# Redesigning a minibinder for the edge of a peroxiredoxin

The target was a peroxiredoxin from Thermosporothrix, possibly one domain of the full protein.

Target sequence: MANEISVHATLDGKMRFQAETGSGFTLSMDAAPESGGENSAPRPTEVMLASLAGCTGITLVSILRKQRQEITSYELHLRSERTSAPGTYTTITVEHVLSGPTLTLARVERALELAEQHCTVGILLGKALEIKHTVRLVEHA

The starting design was a 64-residue minibinder: VKLKIRYVRDENGNLIVKIYVRKKERRFKDGRRSTIELKLEIFAPNATIEEGREAVRRNRRRFQ

This is the structural model for those sequences.
């Protein structure tokens, strides 16, 4: 059964948009000053990265917890660079910084491979660009 | 499997053991491309290099 998602966005500044989600939350986006905006909110491209971070992170956490892994800390660092011609993004780098008493690189690798098959945002973006994952499992001696 | 292990010190003199384990590149049937790179870091403040080597041995299961 398909479930619909929705967003209603309104121009409420020079180039600023306020978006209301069907789940009942709001977020704003704006352009950089050099593009005519006021730098009053994140760029749409930053929201794209945040969406990927959320989707990937939620999916990975879900898988690891179903496998009874304890996660002490988890940070994601994402970046992407625009090409000069055409001005688009061809690669997103996702760095996963994880700590947990029972985590191993093999367990995180397998969970991430499963997450790649179930993260809808990552699946869509991955059809247009390459997603590079780095897992940094951190142990405090 | 051969592991690349480096012992470095940060600006405060803390020993950081960096273990590079593997890099895997994938191409899916739907045309997607993905890379997964795996690293382990052991943060060992006030540790000697020998204590760092011991920390690697204690954590072998983490990077298998």
């Amino acid at each position: 059964m398909a479930n619909e998602i929705s967003v209603h966005a309104t121009l409420d500044g020079k180039m600023r948009f306020q978006a209301e989600t069907g789940s009942g939350f709001t977020l704003s986006m704006d352009a950089a000053p050099e593009s005519g905006g006021e730098n009053s909110a994140p760029r749409p491209t930053e929201v794209m990265l945040a969406s990927l971070a959320g989707c990937t992170g939620i999916t990975l956490v879900s898988i690891l917890r179903k496998q009874r892994q304890e996660i002490t800390s988890y940070e994601l660092h994402l970046r992407s660079e625009r090409t000069s011609a055409p001005g688009t993004y061809t690669t997103i780098t996702v760095e996963h910084v994880l700590s947990g008493p029972t985590l191993t690189l093999a367990r995180v690798e397998r969970a991430l491979e499963l997450a790649e098959q179930h993260c809808t945002v990552g699946i869509l973006l991955g059809k247009a660009l390459e997603i590079k994952h780095t897992v940094r499992l951190v142990e405090h001696a | 499997v051969k592991l690349k292990i480096r012992y470095v010190r940060d600006e405060n003199g803390n020993l950081i053991v960096k273990i590079y384990v593997r890099k895997k590149e994938r191409r899916f049937k739907d045309g997607r491309r993905s890379t997964i790179e795996l690293k382990l870091e052991i943060f060992a403040p006030n540790a000697t290099i020998e204590e760092g080597r011991e920390a690697v041995r204690r954590n072998r299961r983490r990077f298998q």

All structures and outcomes here came from prediction, and none was measured.

The site lay along the target's strand from E130 to H140, the helical surface beside it, and a loop around G100. The binder's third strand paired with the target's strand through backbone hydrogen bonds, while its I36, L38 and L40 rested against the target's L112, L105, V135 and L137. Alongside, the binder's R22, K24 and R26 formed salt bridges with the target's E109, E113 and E116.

## Trial 1

Changing R to M at position 61 and Q to E at position 64 left the design about level by the score. The binder's residue 61 only grazed the target's T104, before and after. Residue 64 lost a backbone hydrogen bond to the target's A106, which suggested that this end of the binder tolerated some change. Neither edit was kept.

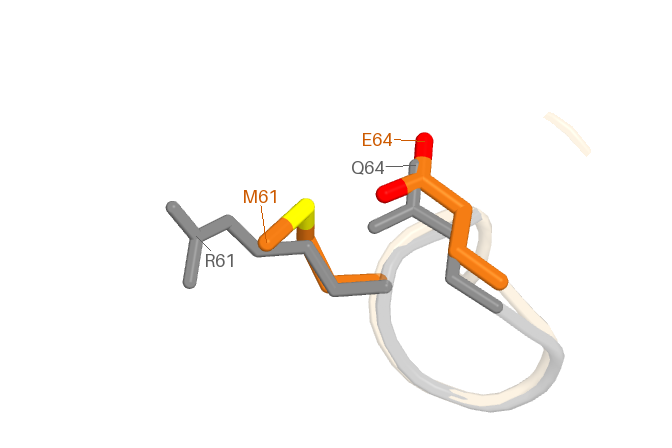
The edits R61M and Q64E, with old side chains in gray and new ones in orange; target residues, blue in the close-ups, are too distant to appear here. Here and below, any dashes link polar atoms that lie close in one sampled model; the text goes by what most predictions agree on, which may be fewer bonds.

## Trial 2

With I to Y at position 36 and L to I at position 38, the variant underperformed badly in silico and was dropped. The binder's I36 had rested on the target's L112, whereas the larger, more polar tyrosine lay against E113, E116 and H133. Residue 38 kept its partners. Losing a snug nonpolar contact was a plausible cause, although the branching of I38 could also have mattered.

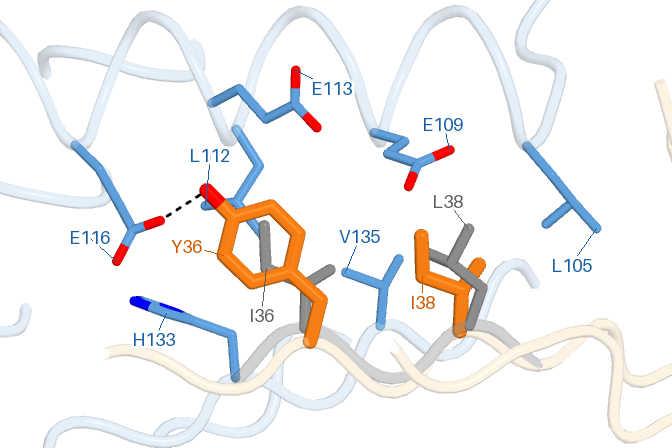
The edits I36Y and L38I, with target residues including L105, L112, E113, E116 and H133.

## Trial 3

Replacing R with K at position 33 made no clear difference to the score. Lysine still leaned on the target's E130, but the salt bridge to it and a backbone hydrogen bond to the target's I131 disappeared. These bonds at the end of the paired strands apparently contributed little. Arginine stayed.

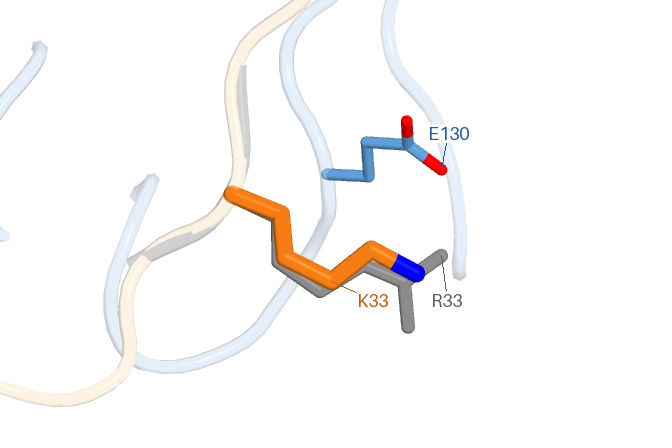
The edit R33K beside the target's E130.

## Trial 4

The edit I to L at position 42 outperformed the starting design in silico and gave a new best design so far. Isoleucine had touched the target's E139; leucine reached A141 instead, and the binder's R62 settled against E139. Leucine branches farther from the backbone, which may have suited the space at the target's chain end.

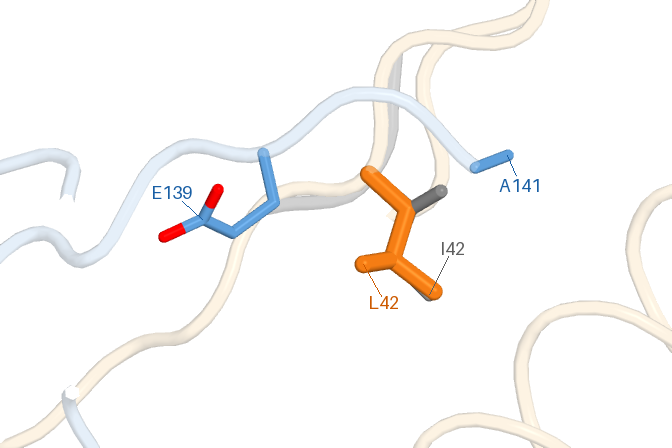
The edit I42L with the target's E139 and A141.

## Trial 5

A change of A to F at position 44 was far inferior by the score and was discarded. The ring pressed against the target's A141, which alanine had only brushed, but the binder's R62 lost its packing against the target's E139 and a hydrogen bond to the backbone of P101. The added bulk may have disturbed this end of the interface.

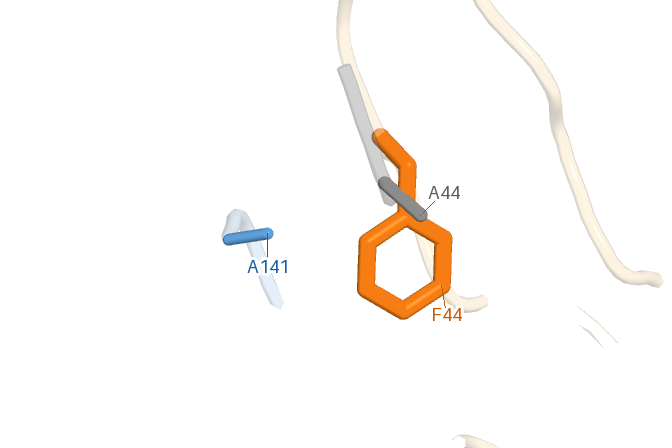
The edit A44F next to the target's A141.

## Trial 6

Two edits, L to K at position 38 and L to K at position 42, underperformed by a wide margin in silico and were not retained. The variant could not be placed reliably on the target, so its contacts were unknown. The binder's L38 had nestled against the target's L105, E109 and V135, and its L42 against A141. Charged groups were probably costly in these mostly nonpolar settings, though the blame could not be divided.

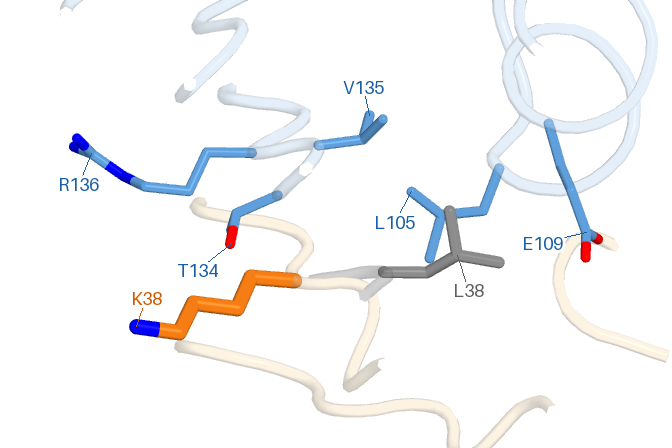
The edit L38K, with the variant laid onto the earlier design's pose, near the target's L105, E109 and V135.

## Trial 7

Changing R to A at position 32 and R to H at position 62 gave a design inferior by the score, and both arginines stayed. Alanine gave up a hydrogen bond to the backbone of the target's E116 and most of the packing against I123, G126 and K127. Histidine still hydrogen-bonded to the target's E139, but lost the salt bridge and the bonds to the backbone of G100, P101, L103 and L105. Either loss could have explained the decline.

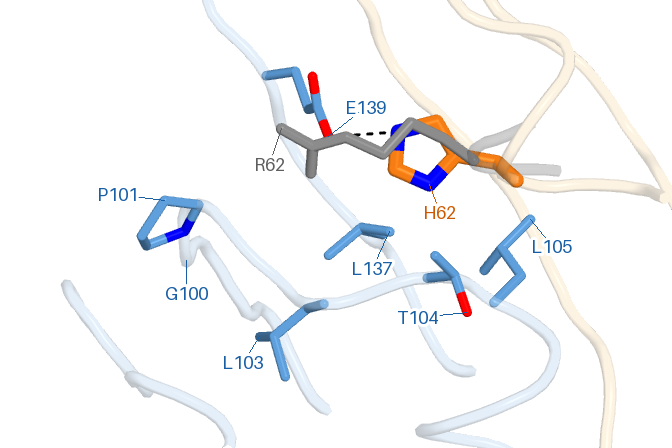
The edit R62H with target residues including G100, P101, L103, T104 and E139.

## Trial 8

The pair E to L at position 37 and L to V at position 40 underperformed the best design so far in silico and was set aside. Residue 37 kept its strand pairing but traded a hydrogen bond to the target's T134 for simple packing. The binder's V40 touched the target's L105 as well as L137. The contacts changed too little to explain the result clearly.

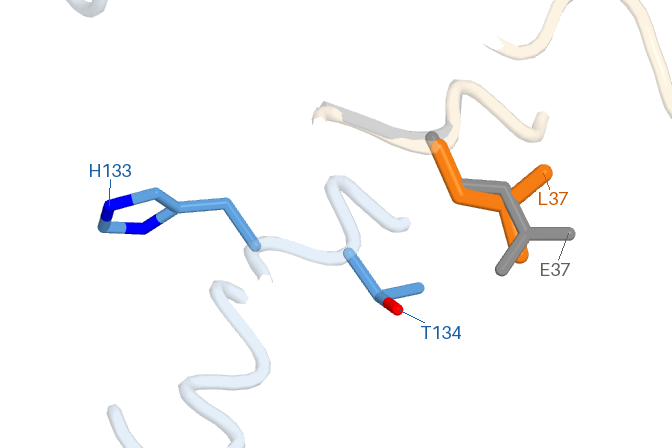
The edit E37L beside the target's H133 and T134.

## Trial 9

After R to M at position 22 and E to G at position 41, the design was greatly inferior by the score, and both edits were dropped. No dependable binding arrangement emerged. The edits removed the side chains behind two salt bridges, from the binder's R22 to the target's E109 and from its E41 to the target's R136. Flexible glycine may also have weakened the pairing strand.

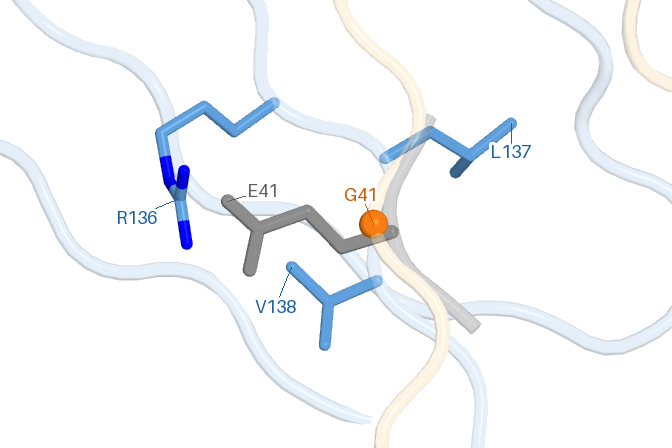
The edit E41G with the target's R136, L137 and V138.

## Trial 10

Combining K to D at position 39 with L to K at position 42 produced a variant that underperformed severely in silico and was abandoned. Aspartate kept the backbone pairing and touched the target's R136, but no longer reached T134. The binder's K42 exchanged contact with the target's A141 for a salt bridge to E139. That bridge did not rescue the design, perhaps because position 42 needed nonpolar packing, or because aspartate favors strands poorly.

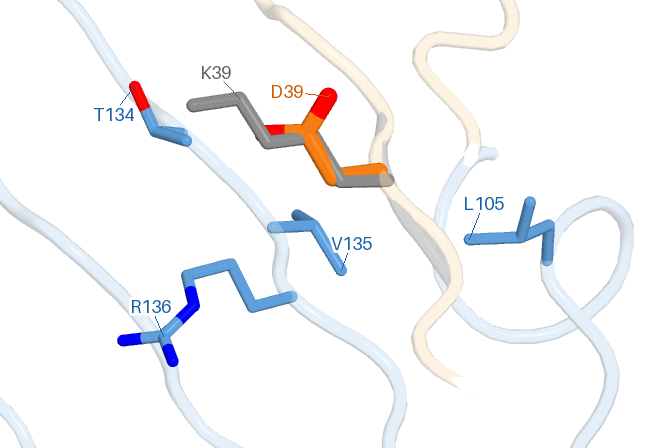
The edit K39D near the target's T134, V135 and R136.

## Trial 11

With K to L at position 39 and N to H at position 59, the variant was superior by the score and became the best design so far. Leucine kept the strand pairing and lay against the target's R136, plausibly easing repulsion between two positive side chains. Asparagine had made no lasting contact, whereas the binder's H59 hydrogen-bonded to the backbone of the target's H140 and rested on A141. Either edit, or both, could have supplied the gain.

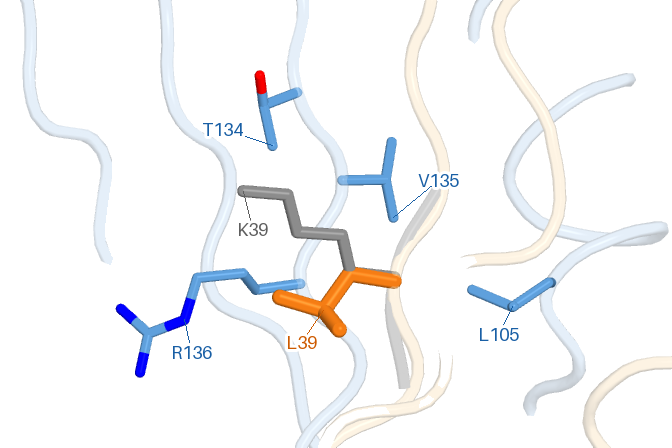
The edit K39L near the target's T134, V135 and R136.

## Trial 12

The edits L to Y at position 39 and L to I at position 42 were much inferior by the score and were not carried forward. Tyrosine added contact with the target's T134, and isoleucine still touched A141. However, the binder's H59 lost its hydrogen bond, its A55 left the target's A141, and its R61 came near the like-charged R107 of the target. The fit seemed to have shifted unfavorably.

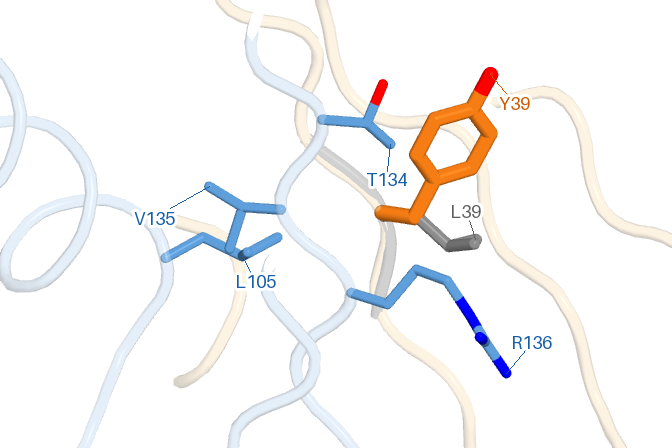
The edit L39Y with the target's L105, T134, V135 and R136.

## Trial 13

A single edit, R to Y at position 62, underperformed in silico, so arginine remained. Tyrosine held no lasting contact with the target, forfeiting the salt bridge to E139 and all the hydrogen bonds to the loop backbone. Read with trial 7, this suggested that a long, positive side chain with several hydrogen-bond donors was hard to replace here.

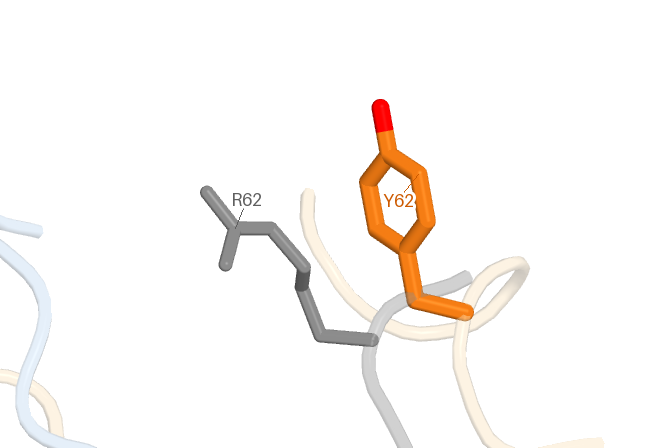
The edit R62Y, with the old binder laid onto the new pose and no target residue near enough to be drawn.

## Trial 14

On its own, L to Y at position 39 was inferior by the score and was rejected. The ring again spanned the target's T134 and R136, while the binder's H59 and R62 lost hydrogen bonds to the target's backbone. Its bulk may have nudged the binder out of place. The decline was smaller than in trial 12, implying that isoleucine at position 42 had added to that loss.

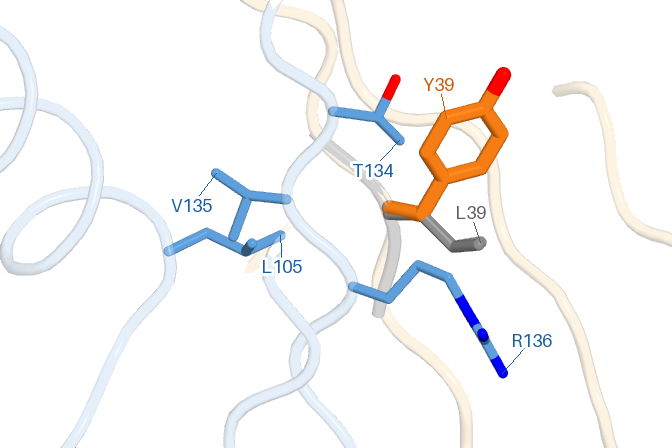
The edit L39Y, made alone, near the target's T134, V135 and R136.

## Trial 15

Changing K to R at position 24 and L to V at position 42 yielded a design that underperformed heavily in silico, and neither edit survived. The binder's R24 bridged to both E109 and E113 of the target, but its R26 lost contact with E113 and E116. Valine scarcely reached the target's E139 and A141. A preference for leucine at position 42 fitted the earlier trials, although the rearranged charges could also have contributed.

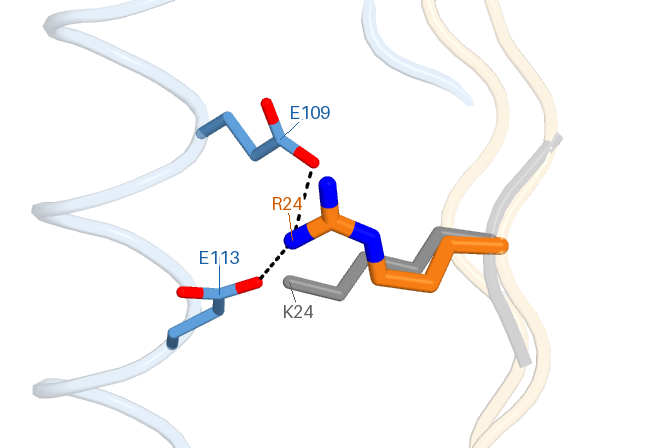
The edit K24R with the target's E109 and E113.

## Trial 16

The edit E to L at position 41 proved inferior by the score, and glutamate was kept. Leucine preserved the backbone pairing and touched the target's R136 and V138, but could not form the salt bridge to R136. With little else changed, the charge pair appeared to be worth more than nonpolar contact.

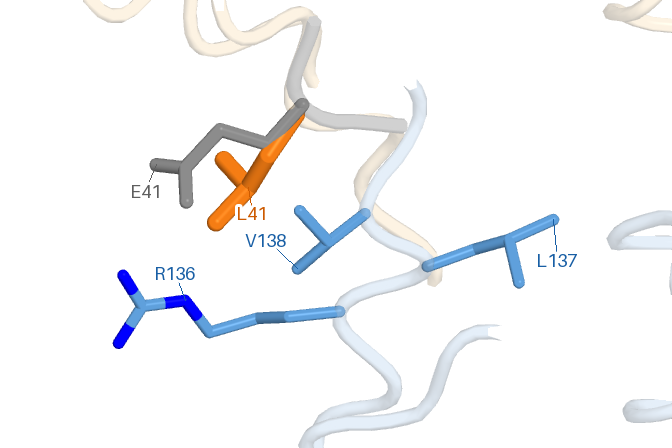
The edit E41L with the target's R136, L137 and V138.

## Trial 17

Together, L to H at position 39 and L to F at position 40 outperformed the best design so far in silico, and both were adopted. Histidine kept leucine's contacts, while phenylalanine extended from the target's L137 to E139. The binder's L42 also gained contact with the target's E139, and its F63 with L105, although H59 and R62 each lost a hydrogen bond. Fuller packing was a plausible explanation, but neither edit was tested alone.

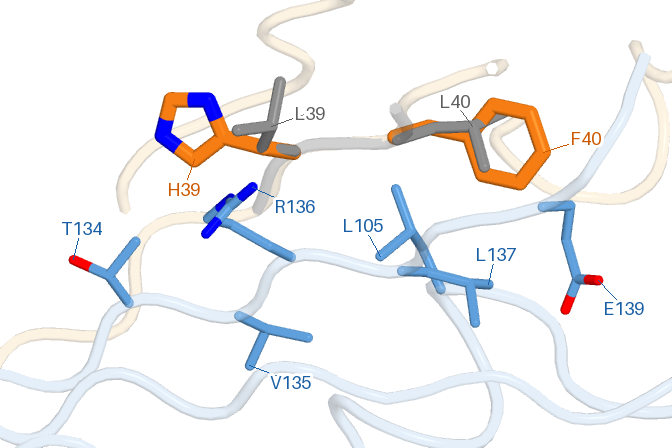
The edits L39H and L40F with target residues including R136, L137 and E139.

## What the target wants from a binder

The best design overall came from trial 17: VKLKIRYVRDENGNLIVKIYVRKKERRFKDGRRSTIELHFELFAPNATIEEGREAVRRHRRRFQ

It differed from the start by K to H at position 39, L to F at position 40, I to L at position 42 and N to H at position 59. It was far superior to the start by the score, and its interface was predicted with confidence.

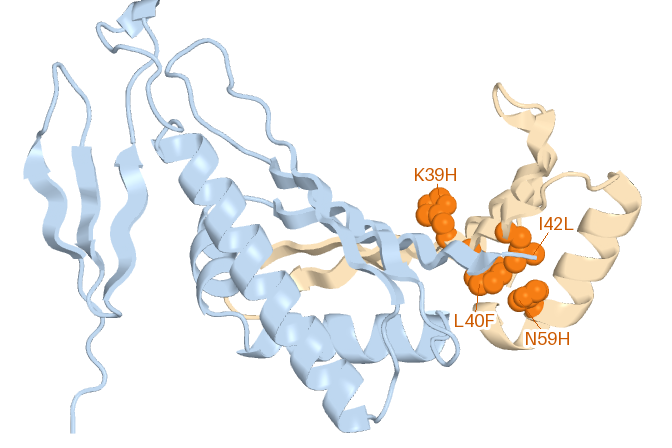
The final complex, with the target in pale blue, the binder in pale orange and the side chains that differ from the start as orange spheres.

The predictions favored a binder strand paired with the target's backbone from I131 to A141, with nonpolar side chains at binder positions 36, 38, 40 and 42. Leucine at 42 had the most direct support. Phenylalanine at 40 and histidines at 39 and 59 were favored only as parts of paired edits.

Among charged binder residues, the predictions favored E41 opposite the target's R136, and R62 linking the target's E139 to its loop backbone. The binder's R22, K24 and R26 faced the acidic helix, and its R32 lay along the target's I123, G126 and K127, though none was tested alone.

The predictions disfavored phenylalanine at binder position 44, tyrosine at 39 or 62, and leucine at 41. Variants with lysine in the nonpolar row, tyrosine at 36, glycine at 41 or valine at 42 also fared poorly, each alongside another edit. Extra contacts or salt bridges were no guarantee of better predicted binding when existing interactions were lost.